How does an antibody grip a surface made largely of loops, where exposed backbone needs hydrogen-bond partners right beside greasy side chains and positive charges? That is the problem at this site on thioredoxin, a small protein that reduces disulfides. Every structure and binding effect here is inferred by computation, and none has been measured.

The target sequence: MSDLIINTTDANFDQDVLQSDVPVLVDFWATWCGPCKAIAPILEDLATEYQGKVKIVKVDVDNNPQAASRFGIRNIPTLFVFKGGEKVDSVMGLQPKAELAKVLDKHL

The starting antibody Fv: VH: EVQLVQSGAEVKKPGSSVKVSCKASGYTFTTYAMSWVRQAPGQGLEWMGEIFAYVDDTYYAQKFQGRVTITADESTSTAYMELSSLRSEDTAVYYCARSLNDNQFSALYWGQGTLVTVSS VL: NFMLTQPHSVSESPGKTVTISCTRSSGSNGFGYVQWYQQRPGSAPTTVIYRDNERPSGVPDRFSGSIDSSSNSASLTISGLKTEDEADYYCQSLDSKSKSGVFGGGTKLTVL

Here is the predicted structure of the unmutated complex.
């Protein structure tokens, strides 16, 4: 179950996100972020429910500052949807599972 | 309607402690953090700390580290701020404020304020 | 120590435009979002701008916020000034290193 979520790095970001054959939900997070901790179990549920349809990737911004800087991340959690190597949607802050599911469904 | 209702004014002696409450309504308490901000007479706003109750995640300004304890009770949607070893310079109005749903330690809605007077 | 510097006071006539600055200290390299709070005498603060330039519901569009990254500063602009805008104004931003919310010293706006 936890094996469904990829923890990427600055070095692996392009491979894990931009070169994916399916839409990717990218979670920018950090360990000192309470709302980021609250969204984690929601992402585990979505990873299971969207297995094979959507790839879920996490970026720890403290350990991977280049990815955060590249996309201008100024608050966390921030979630981006990538499709075909392009950012096609974004969500700022803690959201209910149903709202995140609506965002993913738009890009399937 | 978001409402933050704080406990009443208090008069304390130096060396004692005060615990201020902030009861929240009109939103899902676990989705947003609660910040505490104080204002001494004639002075500006000063951030004290914040709690995100769902995971019991707390942060304190360095100035108050060791003297302030911020807690929350999800079942009553109430946040608390306790300040110990009170001094005369702790005389201030203490505000709770509901943050955004992210890590910004900001405020969108404010409580009415609680005056704490520390006098010998 | 991260600091936000505001002018102590500004004044302007009704109907005119005023800009209040908020400058981050040179020892800080990070930019959290900037919030702006209004506090009328004897009252609790209220939020007039969050996330640099967003207005909460009920805040008139004559209040606007902006950022200048090159000078490490933010501005609150109030157009069409009304006497009811006379208040103290505070900026606030995250210091990610100390994991704290930092307030500016406040600006007293007088509407003459």
């Amino acid at each position: 179950m936890s094996d469904l979520i990829i923890n990427t790095t600055d070095a692996n970001f392009d491979q894990d996100v931009l070169q994916s054959d399916v839409p990717v939900l990218v979670d920018f997070w950090a360990t000192w972020c309470g709302p980021c901790k609250a969204i984690a179990p929601i992402l585990e549920d979505l990873a299971t429910e969207y297995q094979g349809k959507v790839k879920i990737v996490k970026v720890d911004v403290d350990n991977n500052p280049q990815a955060a800087s590249r996309f201008g991340i100024r608050n966390i959690p921030t979630l981006f949807v990538f499709k075909g190597g392009e950012k096609v949607d974004s969500v700022m802050g803690l959201q209910p599972k149903a709202e995140l599911a609506k965002v993913l469904d738009k890009h399937l | 309607e978001v409402q933050l209702v704080q406990s009443g004014a208090e008069v304390k002696k130096p060396g004692s402690s005060v615990k201020v409450s902030c009861k929240a309504s009109g939103y899902t308490f676990t989705t947003y953090a609660m910040s505490w901000v104080r204002q001494a007479p004639g002075q500006g706003l000063e951030w004290m700390g914040e709690i995100f109750a769902y995971v019991d995640d707390t942060y304190y300004a360095q100035k108050f580290q060791g003297r302030v304890t911020i807690t929350a009770d999800e079942s009553t949607s109430t946040a608390y701020m306790e300040l110990s070893s009170l001094r005369s310079e702790d005389t201030a109005v203490y505000y709770c404020a509901r943050s955004l749903n992210d890590n910004q330690f900001s405020a969108l809605y404010w409580g009415q304020g609680t005056l704490v007077t520390v006098s010998s | 120590n991260f600091m936000l510097t505001q002018p102590h006071s500004v004044s302007e006539s009704p109907g005119k435009t005023v800009t209040i600055s908020c400058t981050r200290s040179s020892g800080s390299n990070g930019f959290g979002y900037v919030q702006w709070y209004q506090q009328r005498p004897g009252s609790a603060p209220t939020t007039v701008i969050y996330r640099d330039n967003e207005r909460p519901s009920g805040v008139p569009d004559r209040f606007s916020g902006s950022i200048d990254s090159s000078s490490n500063s933010a501005s609150l602009t109030i157009s069409g000034l009304k006497t009811e805008d006379e208040a103290d104004y505070y900026c606030q931003s995250l210091d990610s290193k100390s994991k704290s919310g930092v307030f500016g010293g406040g600006t007293k706006l007088t509407v003459l």

Antibody residues carry VH or VL and are numbered sequentially along each chain; residues without a prefix are thioredoxin's. At the start, the second VH binding loop faces the stretch from W32 to A38, the third lies against N75, I76, G93 and L94, and VL reaches W32 and R74. Each variant is built on and compared with the best so far, the working design.

What does VH Y59F + VL Y33P do? Predicted affinity rises, and both substitutions enter the working design. Without its hydroxyl, VH F59 loses a hydrogen bond to the W32 backbone and only grazes that residue, while VL P33 keeps the tyrosine's contacts with R74 and N75. Elsewhere, VH D57 lets go of G34, but VH Q104 and VH D102 gain hydrogen bonds to the backbones of G34 and I76, respectively. The loops may be seated better, though this pair alone cannot show which substitution helps.

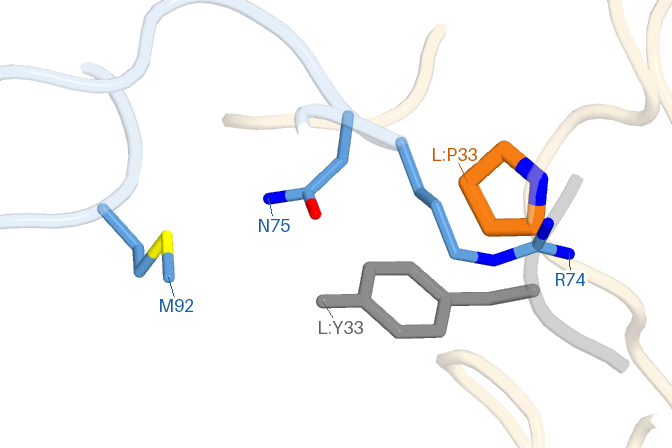
VL Y33P beside R74, N75 and M92, with the old side chain gray, the new one orange and the target's residues blue. Here and below, any dashes link polar atoms that lie close in one sampled model; some don't hold up in repeat predictions, and the text doesn't count them.

How about VH T31N + VH V55I? Predicted affinity holds about steady, and neither is kept. VH N31 rests on L94 as threonine does, and VH I55 meets G34 and K37 as valine does. The slightly larger side chains find no new partners.

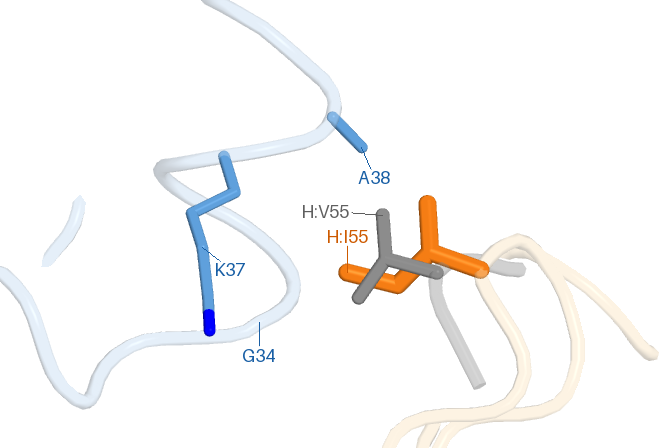
VH V55I next to G34, K37 and A38.

What happens with VH Q104F? Predicted affinity falls. Glutamine lies against C33 and P35 and hydrogen-bonds to the G34 backbone. Phenylalanine contacts W32 and P35 but has no polar group to make that bond, which probably explains some of the loss.

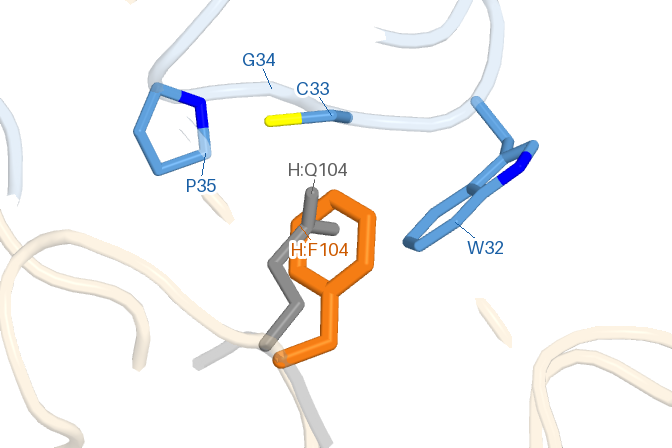
VH Q104F among W32, C33, G34 and P35.

And VH T31Y + VH Q104Y? The pair lowers predicted affinity. VH Y31 keeps L94 and also reaches P96, while VH Y104 retains P35 but gives up C33 and the G34 bond. The effects cannot be separated, but a ring again seems a poor stand-in for the flexible amide.

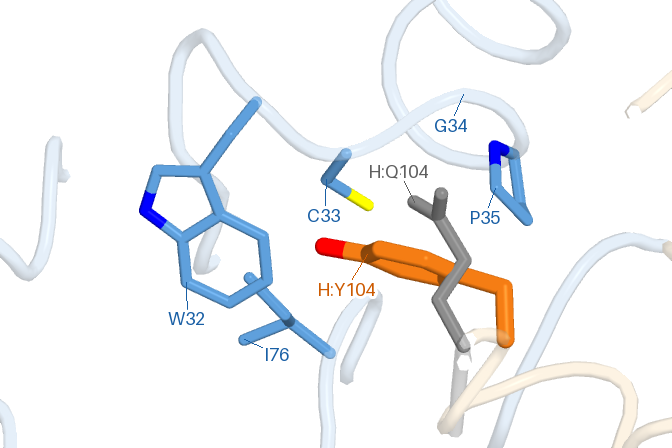
VH Q104Y with W32, C33, G34, P35 and I76.

Where does VH F52A + VL G32K lead? To a fall in predicted affinity. The VH F52 ring covers G34, P35 and A38, whereas alanine makes no lasting contact. VL K32 preserves glycine's backbone hydrogen bond to R74, so the missing ring is the likelier cause, although lysine's charge near an arginine could contribute.

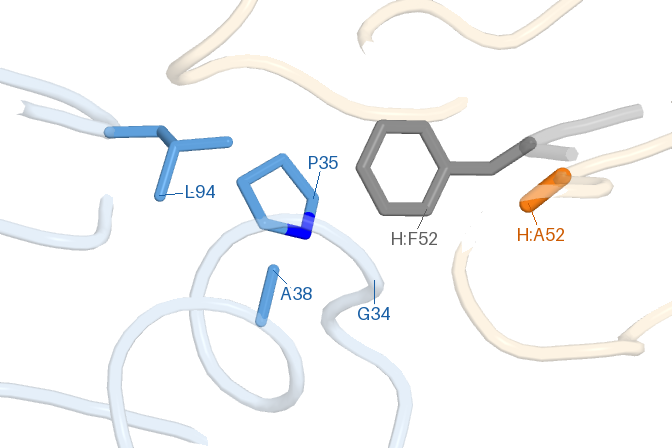
VH F52A facing G34, P35, A38 and L94.

What about VL G32S alone? Predicted affinity is essentially unchanged, and glycine stays. Both residues bond to R74 through their backbone, which may be why adding a small, neutral side chain matters little.

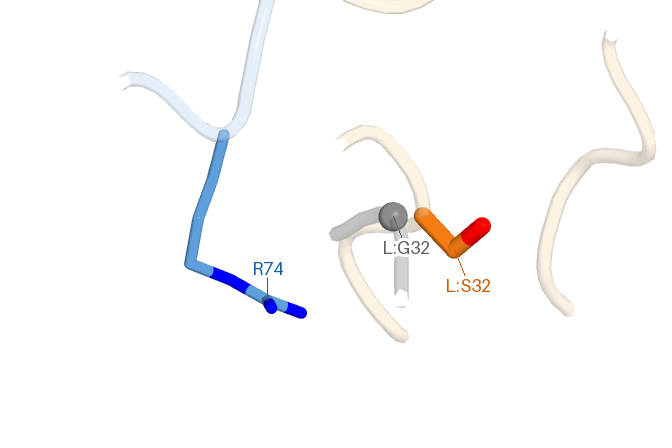
VL G32S beside R74.

How does VH D102L + VL G32D fare? Predicted affinity falls sharply. Leucine sits against N75, M92 and G93, but aspartate's hydrogen bond to N75 and its backbone pairing with I76 are gone. VL D32 loses the backbone bond to R74, despite carrying the opposite charge. Either substitution could be responsible, and added greasy contact apparently does not repay the lost polar bonds.

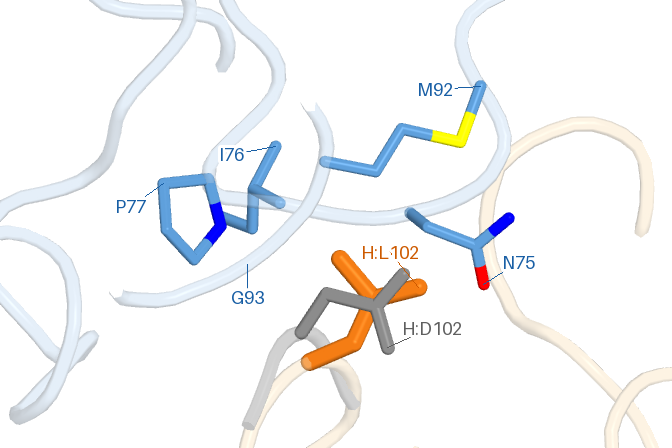
VH D102L amid N75, I76, P77, M92 and G93.

What comes of VL L94I + VL K99G? A steep fall in predicted affinity. VL position 94 only brushes W32 with either side chain, but lysine's long chain lies against the tryptophan in a way glycine cannot. VH F105 also loses W32, and VH D102 its bond to N75, suggesting that the disturbance spreads.

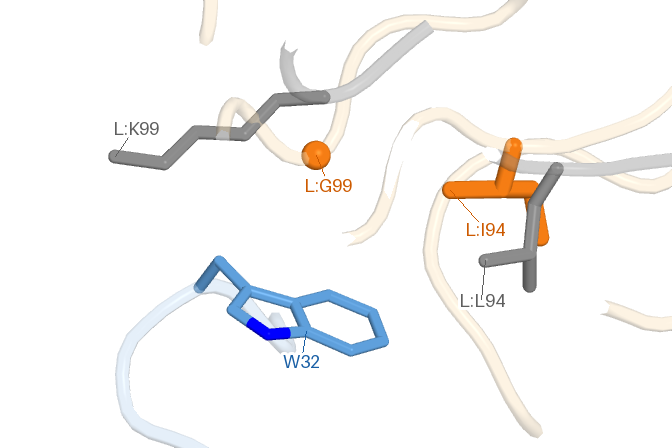
VL K99G and VL L94I near W32.

What is the effect of VH D57N? Predicted affinity rises, and the substitution joins the working design. Aspartate's salt bridge with K37 gives way to asparagine resting on G34, and VH F59 settles against W32, although VL G32 loses its bond to R74. A neutral amide costs less to strip of water than a carboxylate, so the closer fit may be worth more than the ion pair.

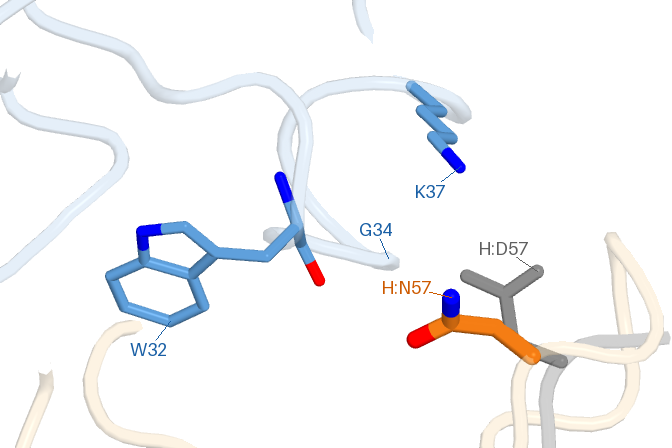
VH D57N with W32, G34 and K37.

How does the design respond to VH F59V + VL D52S? Predicted affinity falls a long way. Valine hardly reaches W32, where the ring sits snugly, and serine gives up the VL D52 salt bridge with R74. VH N101 also loses its backbone pairing with L94. Both substitutions remove a contact, so the blame cannot be divided.

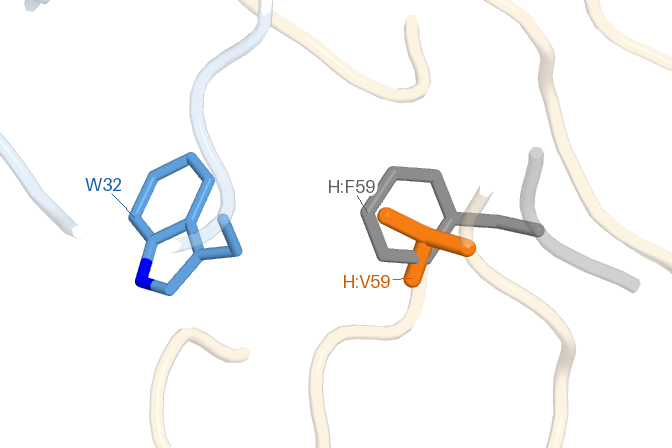
VH F59V beside W32.

What if VL P33Y restores the original tyrosine? Predicted affinity falls, so proline stays. This isolates a benefit of proline, at least in the working design. The contacts do not explain it: both residues meet R74 and N75, and tyrosine even brings back the VL G32 bond to R74. Proline may help by restraining the loop.

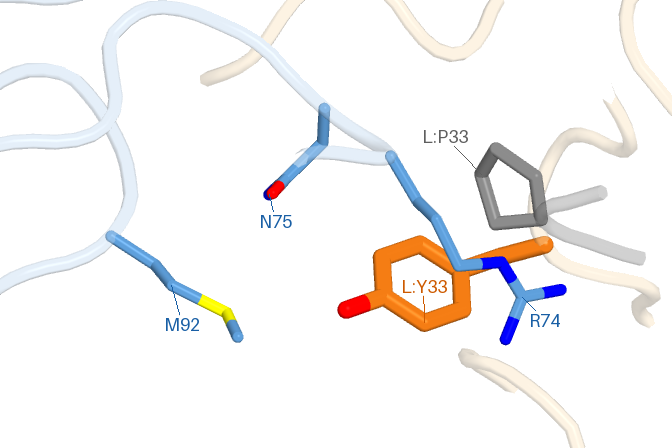
VL P33Y next to R74, N75 and M92.

What follows from VH N57E + VL K99R? A large fall in predicted affinity. Glutamate trades asparagine's contact with G34 for a salt bridge with K37, while arginine lies against W32 as lysine does. This fits the idea that VH position 57 is better left neutral, though the bulkier arginine may share responsibility.

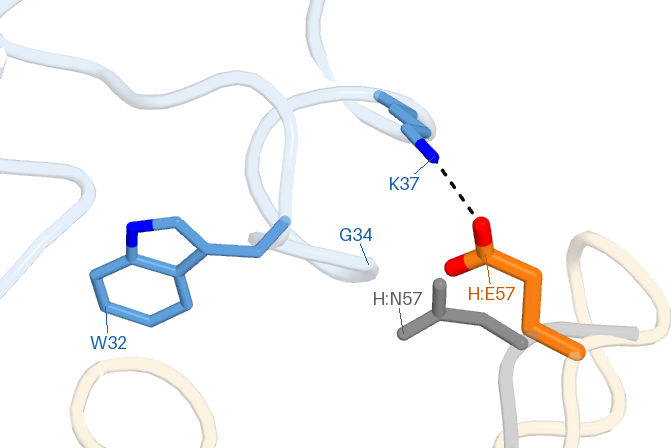
VH N57E near W32, G34 and K37.

And VH F59V + VL G32S? Predicted affinity falls. Valine again leaves W32 nearly untouched, while VL S32 gains a backbone bond to R74. Elsewhere, VH N101 loses its backbone pairing with L94, and VH Q104 its bond to G34. Since serine alone makes little difference in an earlier working design, the missing ring is the stronger suspect.

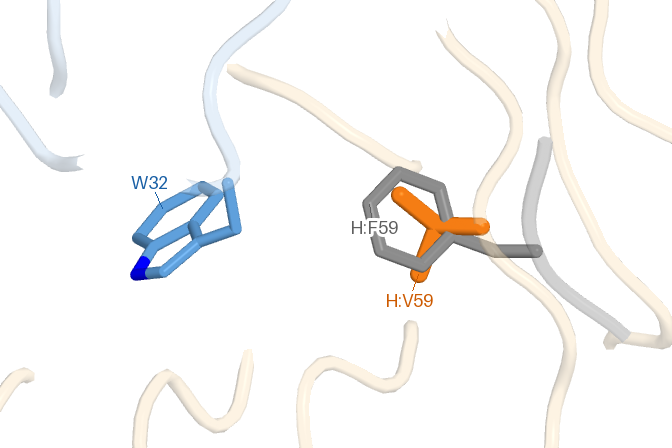
VH F59V facing W32.

What does VH D102W do? Predicted affinity falls steeply. Aspartate fits against N75, M92 and G93 and hydrogen-bonds to N75 and I76. With tryptophan, the antibody cannot be placed reliably on the target, so its contacts are unknown. As with leucine, a larger, greasier side chain probably disrupts this polar fit.

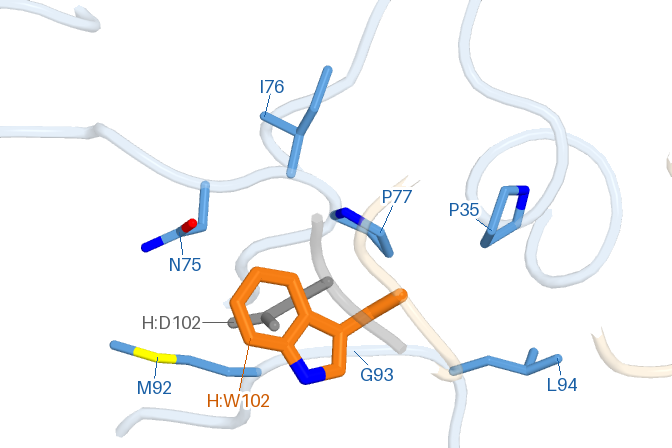
VH D102W with N75, I76, M92, G93 and neighbouring target residues.

How does VH F52G + VL F31W turn out? It brings a sharp fall in predicted affinity. Beforehand, VH F52 covers G34, P35 and A38, and VL F31 merely skims R74; afterwards, the modelled complex is too uncertain to read. Removing the VH ring is again a plausible cause, but the added tryptophan cannot be ruled out.

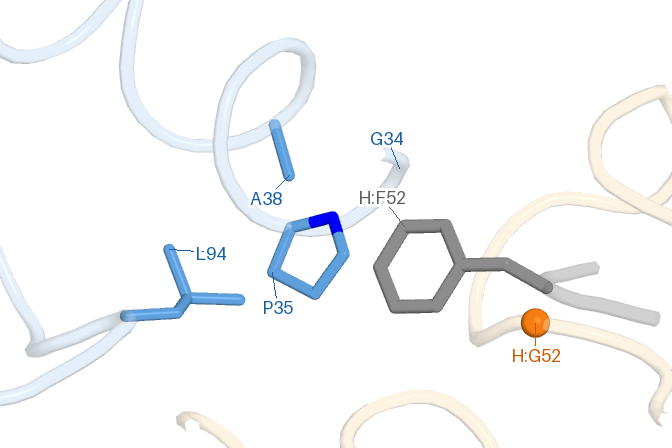
VH F52G with G34, P35, A38 and L94.

What happens with VH Y54S? Predicted affinity stays roughly level, and tyrosine remains. Its ring rests on A38, which serine scarcely reaches, so that contact seems to contribute little.

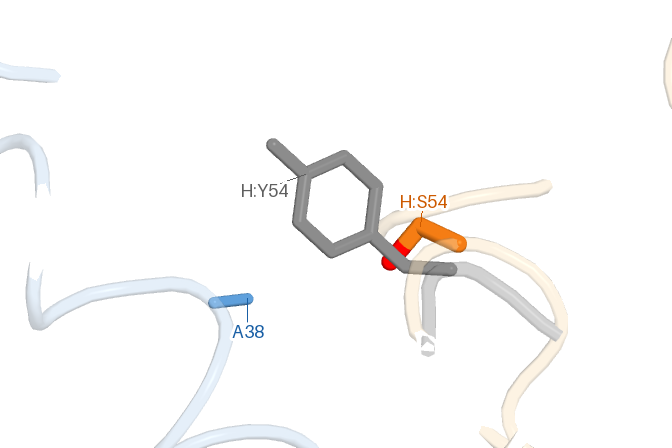
VH Y54S beside A38.

And VH Q104E? Predicted affinity falls heavily. Glutamine touches C33 and P35 and bonds to the G34 backbone, whereas the glutamate variant yields no trustworthy binding arrangement. The two are almost identical in shape, which points to the new charge or the loss of a hydrogen-bond donor.

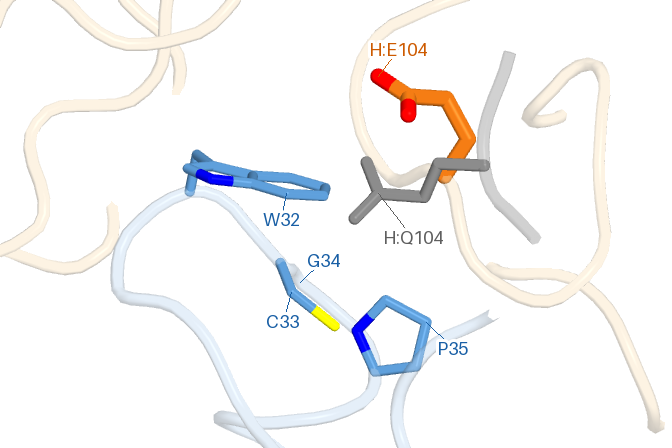
VH Q104E among W32, C33, G34 and P35.

The best design overall carries VH D57N + VH Y59F + VL Y33P. Its predicted affinity is far above that of the starting antibody, with moderate confidence in the modelled interface.

Its sequence: VH: EVQLVQSGAEVKKPGSSVKVSCKASGYTFTTYAMSWVRQAPGQGLEWMGEIFAYVDNTFYAQKFQGRVTITADESTSTAYMELSSLRSEDTAVYYCARSLNDNQFSALYWGQGTLVTVSS VL: NFMLTQPHSVSESPGKTVTISCTRSSGSNGFGPVQWYQQRPGSAPTTVIYRDNERPSGVPDRFSGSIDSSSNSASLTISGLKTEDEADYYCQSLDSKSKSGVFGGGTKLTVL

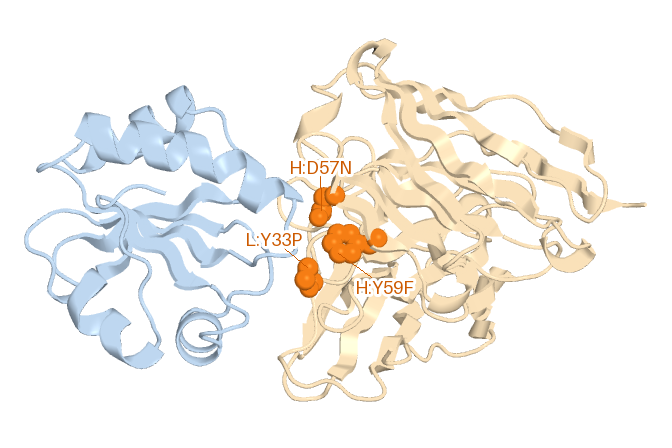
The whole final complex, with thioredoxin pale blue, the antibody pale orange and the side chains that differ from the start as orange spheres.

What does thioredoxin want from a binder here? The predictions favor a polar third VH loop that satisfies exposed backbone: VH N101 at L94, a compact VH D102 at N75 and I76, and the neutral amide of VH Q104 at G34. They also favor asparagine over an acid at VH position 57, and proline over tyrosine at VL position 33. Less directly, paired substitutions support keeping the VH F52 ring over G34, P35 and A38, the VH F59 ring and long VL K99 chain against W32, and the acidic VL D52 opposite R74. The changes to avoid are greasy bulk at VH position 102, a ring or negative charge at VH position 104, and trimming the side chains that cover W32 and P35.